# Side-chain substitutions in a minibinder for cytochrome c oxidase subunit 6

The target was mitochondrial cytochrome c oxidase subunit 6 from Neurospora crassa: SEHHEETFEEFTARYEKEFDAVQDVFELQRNLNNAFAYDLVPSPSVLAAALKAARRVNDFPTAVRVFEGIKAKVENKGQYEQYLAELKPLREELGITLKEDLYPEEAN

The starting design was a 90-residue minibinder: MSRRRREQLAELRRLLEEAIAAVRASPRRDNPEVQEFLRALEAALEGGVFPEPEVARRIRRLFNRYQILMPEEAPLRAGAFLFRLRRYMQ

In silico complex, binder last:
């Protein structure tokens, strides 16, 4: 039989599903570590699912870690701010406040 | 060169060509930053698809920098290439 190697689209769909199924902090953190293990920033849909999971299990520090993970993979503040802007409606819906929201002119 | 290796190269070429086409089709293709990414992808195609590790790392950094700036189709196709490239470079 054939062994099918996972495509990027399948990887993305898998992590969306994994984050949607998260029920506790340990599952959340494991999935976050695995999704960010590659050199690629996860797709916006995976990032959204991770934030919703963090809210669902009330793990605000891990929600912040999603953004720290993005920041670590981009080269400067402007690039990071583009991700912040894309995810802002979701962050506001979920009540997630970041350092950048409090000190926008001093954020690194 | 083995049949497995030839199949891997053919797959990477297809994915890279699809990524280049998607970036070229992007409404943001004239953005200088997107053009930098496009040129890096085109150089990989011209250099035989399987770039040197330092070139692969640069393409990944440019992807992380620019994926949010483009319509979803372009990042999905570029991500597919990079995801498979990383797998085959291990």
């Amino acid at each position: 039989s054939e062994h099918h190697e996972e495509t990027f689209e399948e990887f993305t769909a898998r992590y969306e599903k994994e984050f949607d199924a998260v029920q506790d902090v340990f599952e959340l953190q494991r999935n976050l570590n695995n999704a960010f293990a590659y050199d690629l920033v996860p797709s916006p849909s995976v990032l959204a699912a991770a934030l919703k999971a963090a809210r669902r299990v009330n793990d605000f520090p891990t929600a912040v870690r999603v953004f720290e993970g993005i920041k670590a993979k981009v080269e400067n503040k402007g690039q990071y701010e583009q991700y912040l802007a894309e995810l802002k409606p979701l962050r506001e819906e979920l009540g997630i406040t970041l350092k950048e929201d409090l000190y926008p002119e001093e954020a690194n | 060169m083995s049949r497995r290796r030839r199949e891997q190269l053919a797959e990477l070429r297809r994915l890279l060509e699809e990524a280049i086409a998607a970036v070229r089709a992007s409404p943001r293709r004239d953005n200088p930053e997107v053009q930098e990414f496009l040129r890096a992808l085109e150089a990989a195609l011209e250099g035989g698809v399987f770039p040197e590790p330092e070139v692969a790392r640069r393409i990944r950094r440019l992807f992380n920098r620019y994926q949010i700036l483009m319509p979803e189709e372009a990042p999905l196709r570029a991500g597919a290439f990079l995801f498979r490239l990383r797998r085959y470079m291990q």

The site centred on the target loop from Tyr38 to Ser43, flanked by the target helices carrying Phe8 and Tyr83 and bordered by acidic side chains. Helices 3 and 4 of the binder lay across it. All structures and binding effects were computed rather than measured. Below, residues belong to the binder unless identified as the target's.

## Helices 3 and 4 across the site

The model suggested that E33N+I68V+A80N greatly enhanced recognition of the target. In helix 4, Ala80 had only grazed target Phe8 and Glu9, whereas Asn80 hydrogen-bonded to the backbone of both. In helix 3, Val68 retained isoleucine's packing against target Gln82, Tyr83 and Glu86, while Asn33 in helix 2 just reached target Gln82. The backbone bonds were a plausible source of the gain, although no substitution was tested alone. All three were carried forward.

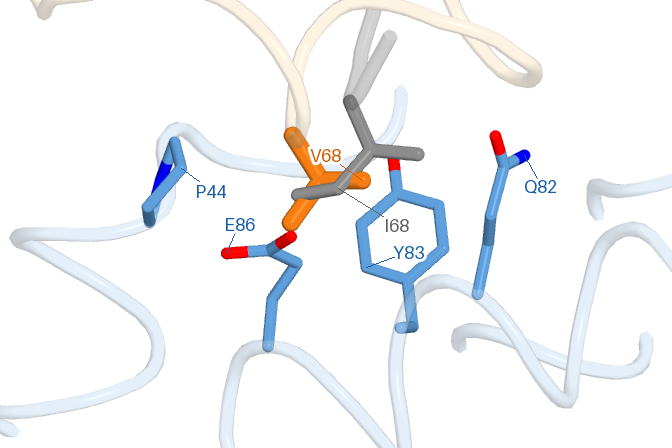
I68V is shown with target Pro44, Gln82, Tyr83 and Glu86, with the old side chain gray, the new one orange and target residues blue. The close-ups each come from a single predicted structure, whose polar contacts are dashed; the text counts only contacts that most of the models share.

For R77N+G79V, predicted binding fell far below that of the best design so far, and the mutant could not be placed reliably on the target. Arg77 had formed a salt bridge with target Glu9, and Gly79 had lightly touched target Phe8 and Leu40. Lost charge pairing, crowding by valine, or both may have unseated helix 4.

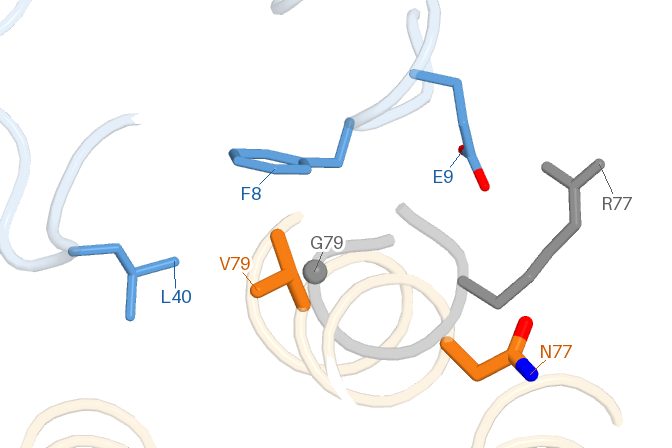
R77N+G79V is shown with target Phe8, Glu9 and Leu40.

The N64I+V68F+F83V mutant was expected to associate less readily than the best design so far. Isoleucine could not reproduce the hydrogen bonds from the Asn64 amide to the backbone of target Asp39 and Val41. Val83 kept contact with target Tyr38 and Leu40 but, lacking the aromatic ring, lost target Thr7, Phe8 and Phe11. Phe68 exchanged target Gln82 for Pro44.

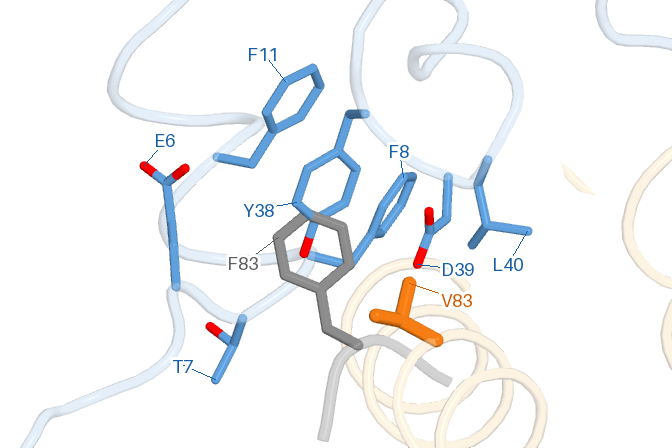
F83V is shown with target Thr7, Phe8, Phe11, Tyr38 and Leu40.

Bearing N64M+V68Q+R87N, the binder was predicted to bind less strongly. Met64 still lay against the target loop but made no side-chain hydrogen bonds, and Asn87 replaced a salt bridge to target Glu5 with a hydrogen bond. A new bond from Gln68 to target Gln82 apparently did not compensate.

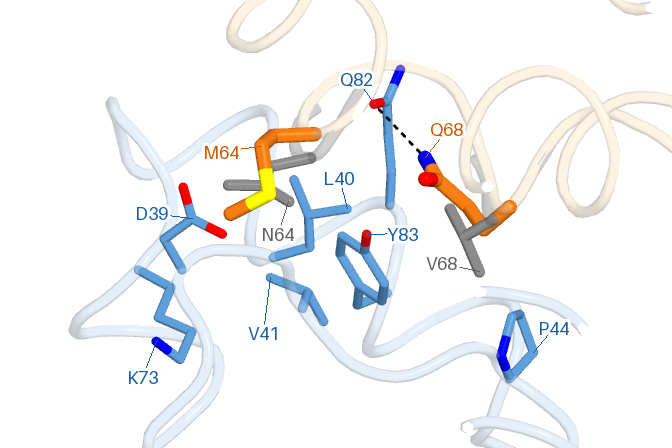
N64M+V68Q is shown with target Asp39, Leu40, Val41, Lys73, Gln82 and Tyr83.

When Q67M+E72Q+F83W was applied, computed binding stayed about level. Met67 traded a hydrogen bond to the backbone of target Val41 for packing along target residues 41 to 44. Gln72 replaced a like-charge approach to target Glu16 with a hydrogen bond, and Trp83 preserved the ring contacts while bonding to the backbone of target Glu6. Gains and losses may have cancelled, and the mutant was not retained.

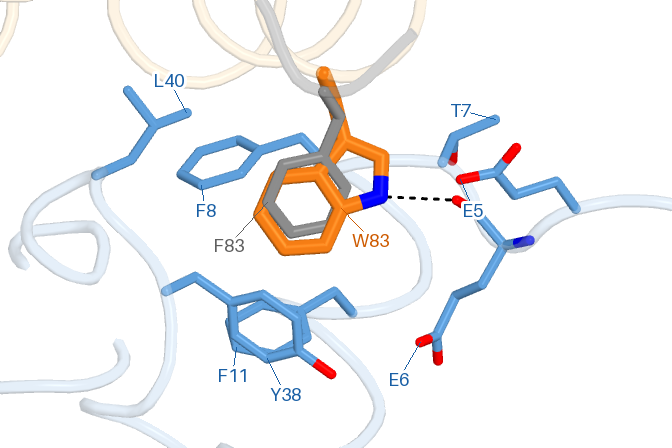
F83W is shown with target Glu6, Thr7, Phe8, Phe11, Tyr38 and Leu40.

## The central loop and its acidic border

The model indicated that N64L+Q67E+G79L severely hindered recognition, leaving no dependable binding geometry. Both amides that had bonded to the backbone of target Val41 were gone, a negative charge had been added to the face meeting an acidic site, and leucine demanded more room than Gly79. Any of these could have contributed.

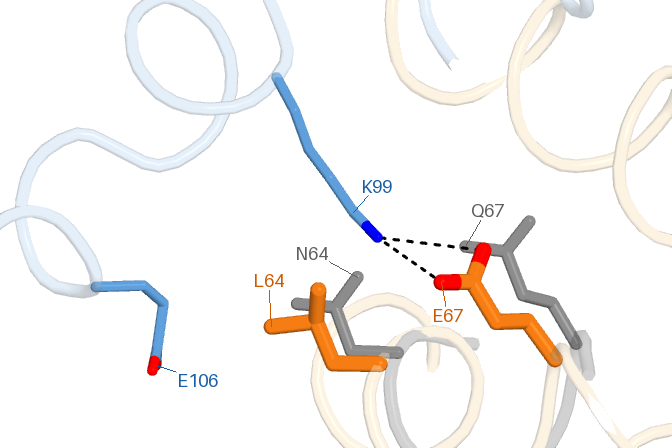
N64L+Q67E is shown with target Lys99 and Glu106, with the old binder laid onto the new pose.

With R61K+N64F+R77N, the predicted direction of binding was sharply downward, and the binder's placement became uncertain. Lysine conserved the charge with which Arg61 had paired to target Glu75, so the likelier causes were removal of the Asn64 amide and of the Arg77 charge.

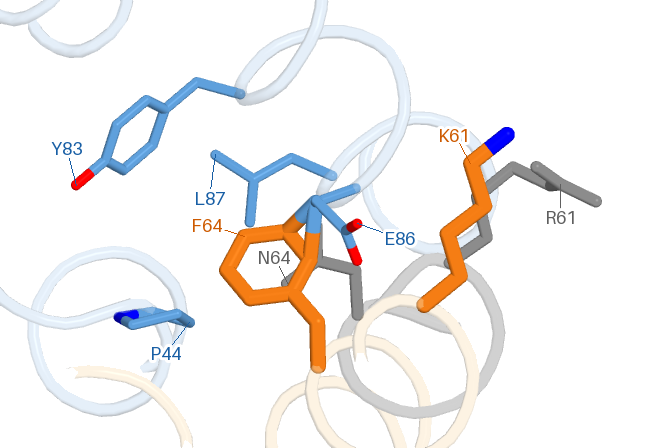
R61K+N64F is shown with target Pro44, Tyr83, Glu86 and Leu87, with the old binder superimposed on the new pose.

The R61H+E72D+R77T mutant was modelled as associating far less readily, with no convincing arrangement on the target. It removed the arginines that had paired with target Glu75 and Glu9 and kept an acid at position 72, previously near target Glu16. Poorer charge complementarity was a reasonable inference.

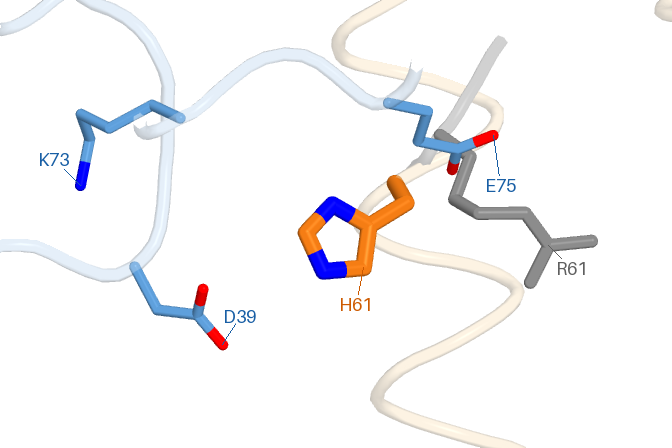
R61H is shown with target Asp39, Lys73 and Glu75.

Carrying R61F+L69I+R87H, the binder had essentially unchanged predicted affinity and was not adopted. The salt bridges from positions 61 and 87 to target Glu75 and Glu5 disappeared, and Ile69 only brushed target Gln82, where leucine had packed. These two bridges therefore seemed dispensable, which pointed toward Arg77 rather than Arg61 in the preceding mutant.

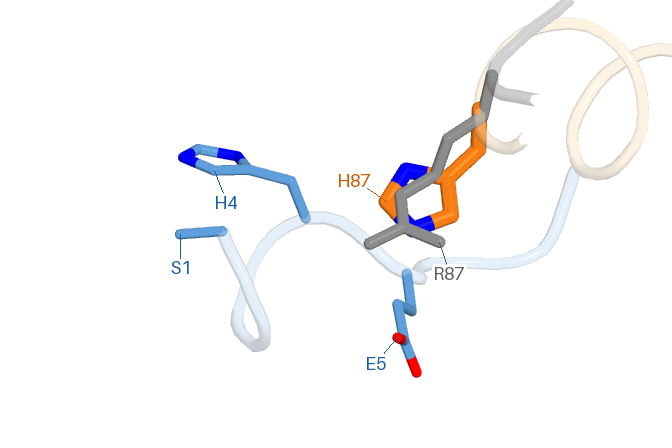
R87H is shown with target Ser1, His4 and Glu5.

## Around target Pro44 and Tyr83

The calculations suggested that A43Y+L62Y+P75I greatly enhanced recognition. Pro75 in helix 4 had scarcely reached target Phe8, whereas Ile75 packed against target Pro44, a suitable nonpolar partner. Tyr66 also gained contact with target Gln79, although the salt bridges to target Glu75 were lost. Neither new tyrosine touched the target steadily, but an effect through the binder's fold remained possible. This mutant became the best design so far.

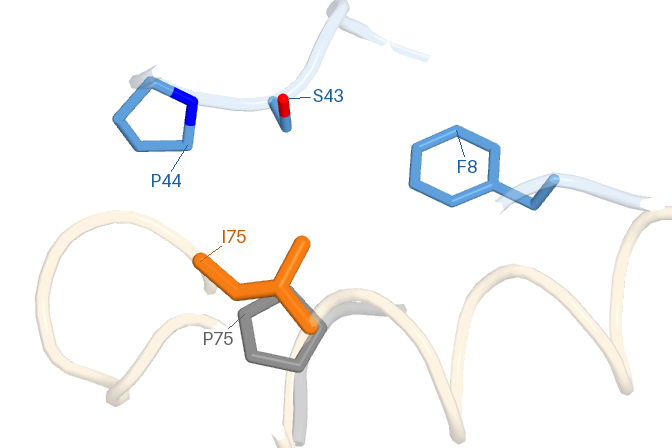
P75I is shown with target Phe8, Ser43 and Pro44.

For R28H+N64V+R87N, predicted binding moved downward from that new level. Val64 touched target Leu40 and Lys73 but lacked asparagine's hydrogen bonds to the loop, consistent with the earlier replacements here. Salt bridges from loop residue Arg28 to target Glu86 and from Arg87 to target Glu5 were also lost.

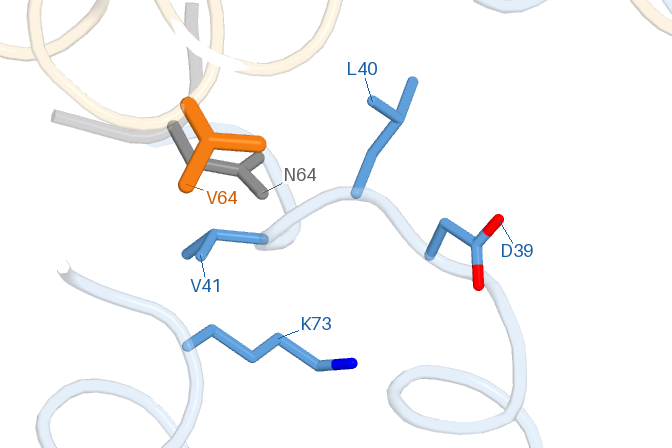
N64V is shown with target Asp39, Leu40, Val41 and Lys73.

The V68H+I75Y+R84H mutant was expected to associate less readily than the best design so far. His68 added a hydrogen bond to target Gln82 and Tyr75 added contact with target Ser43, but His84 lost arginine's hold on target Glu5. Tyr66 and Leu69 also stopped packing against target Gln79 and Gln82, perhaps because the larger rings altered the seating of helix 3.

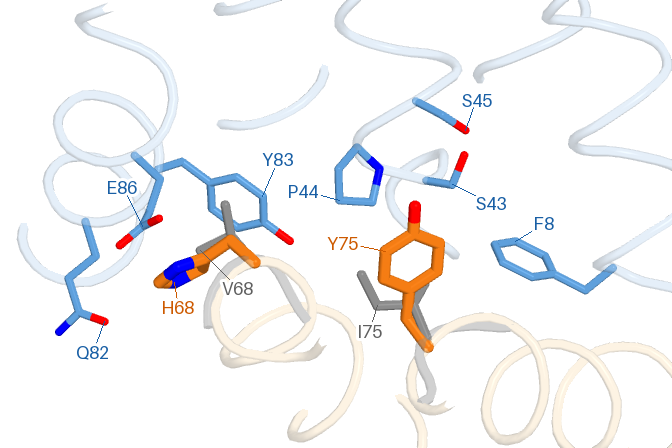
V68H+I75Y is shown with target Ser43, Pro44, Gln82, Tyr83 and Glu86.

## Helix 3 and the edges of the interface

Bearing G47R+R65S, the binder was predicted to bind slightly more strongly. Arg65 had bonded to the backbone of target Val74; the smaller Ser65 bonded to target Gln79 instead and still packed against it. Arg47 in helix 2 made no lasting target contact. The small gain could not be assigned to either substitution, and both were carried forward.

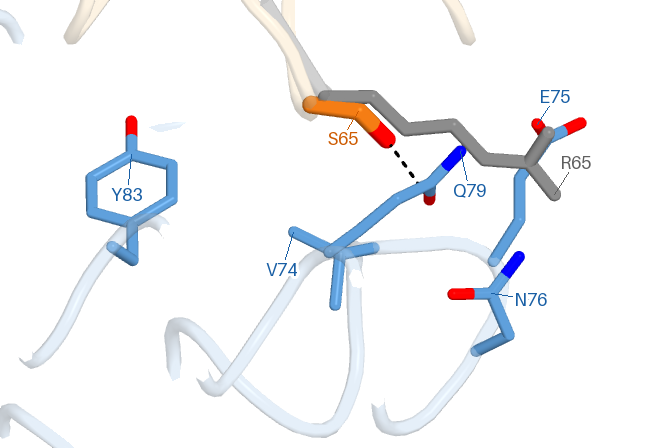
R65S is shown with target Val74, Glu75 and Gln79.

When R28Q+R84A+M89R was introduced, computed binding remained roughly flat, and the mutant was set aside. Gln28 gave up the salt bridge to target Glu86, Ala84 lost contact with target Glu5, and position 89 still had no steady partner. The lost interactions seemed to contribute little, as is common for polar contacts exposed to water.

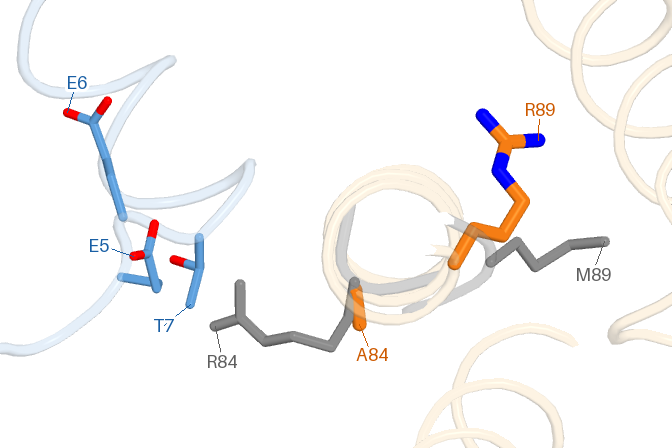
R84A+M89R is shown with target Glu5, Glu6 and Thr7.

The model suggested that N64I+Q67M hindered recognition. Both new side chains packed against target Val41, but neither could hydrogen-bond to its backbone as the amides had, and Arg60 lost its salt bridge to target Asp39. Because Q67M had been tolerated in another combination, N64I was the likelier cause.

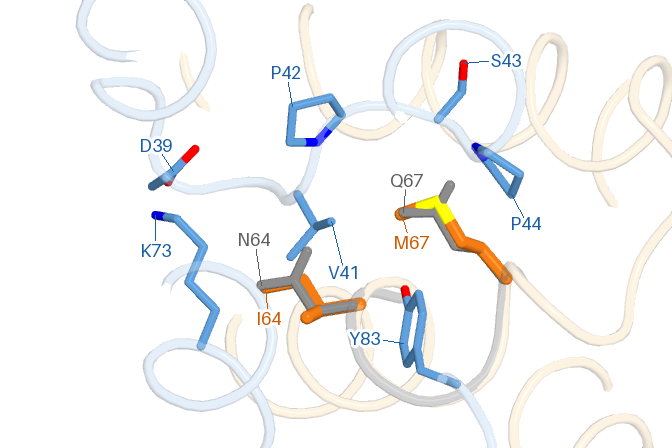
N64I+Q67M is shown with target Asp39, Val41, Pro44 and Lys73.

For Y62L+Q67N+R84A, predicted binding showed no clear movement, and the best design so far was kept. The shorter Asn67 still bonded to the backbone of target Val41 and added a bond to target Tyr83. Losing the faint contact between Tyr62 and target Glu75, and the hold of Arg84 on target Glu5, carried no evident net cost.

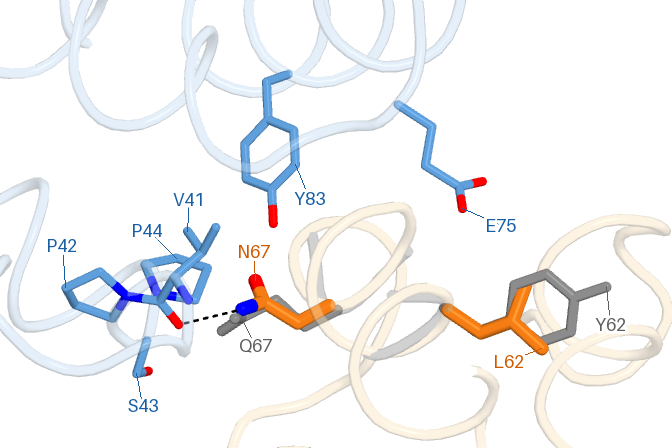
Y62L+Q67N is shown with target Val41, Glu75 and Tyr83.

The S65A+R84A mutant was expected to associate about as readily as the best design so far and was not retained. Ala65 lost the hydroxyl bond to target Gln79 but kept the packing, and its backbone bonded to target Gln82. Neither the serine hydroxyl nor the contact between Arg84 and target Glu5 appeared essential.

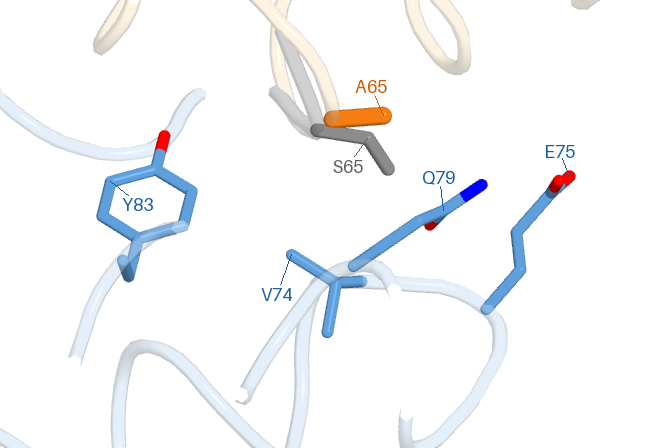
S65A is shown with target Val74, Glu75, Gln79 and Tyr83.

With V68H+I75M, the binder was predicted to bind far less strongly. Met75 left target Pro44 for Phe8 and Ser43. His68 added packing against target Gln82, but Asn33 and Leu69 lost their interactions with that residue, and Arg28 lost its bridge to target Glu86. Histidine may have displaced its neighbours, although its effect was not separated from that of methionine.

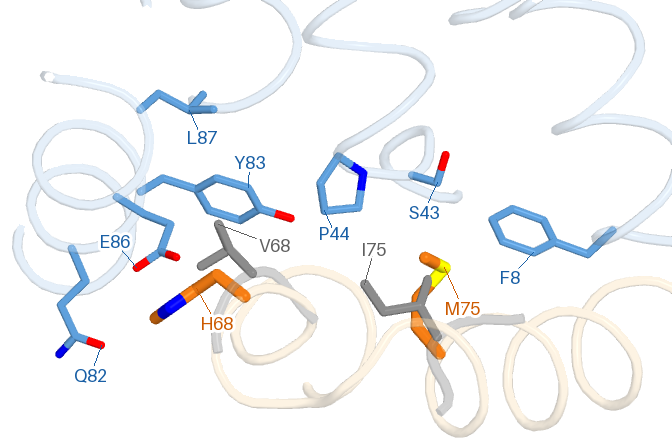
V68H+I75M is shown with target Phe8, Ser43, Pro44, Gln82, Tyr83 and Glu86.

## The interface as a whole

The best design overall, E33N+A43Y+G47R+L62Y+R65S+I68V+P75I+A80N, had a confidently modelled interface and ranked far above the start in predicted binding: MSRRRREQLAELRRLLEEAIAAVRASPRRDNPNVQEFLRALEYALERGVFPEPEVARRIRRYFNSYQVLMPEEAILRAGNFLFRLRRYMQ

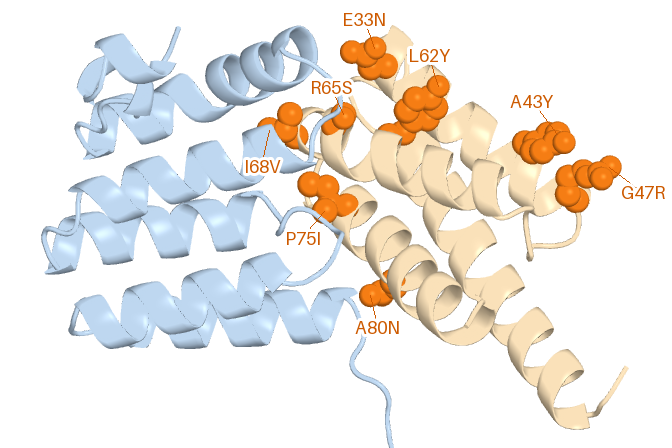
The whole final complex is shown with the target pale blue, the binder pale orange and the side chains that differ from the start as orange spheres.

The predictions favored a binder that offered short amides to the target's backbone: Asn64 at target Asp39 and Val41, and Asn80 at target Phe8 and Glu9. Around these, they favored branched nonpolar side chains, with Val68 against target Tyr83 and Ile75 against target Pro44, and an aromatic ring at position 83 spanning target Phe8, Phe11 and Tyr38. Among the charges varied, Arg77 opposite target Glu9 appeared most important, whereas positions 61, 65, 67, 84 and 87 accepted some variation.

The changes to avoid were hydrophobic replacements for Asn64, bulk at Gly79, removal of Arg77, and rings or glutamine at position 68. Every mutant containing one of these had weaker predicted binding, although each also carried other substitutions, so these preferences rested on recurring patterns rather than isolated effects.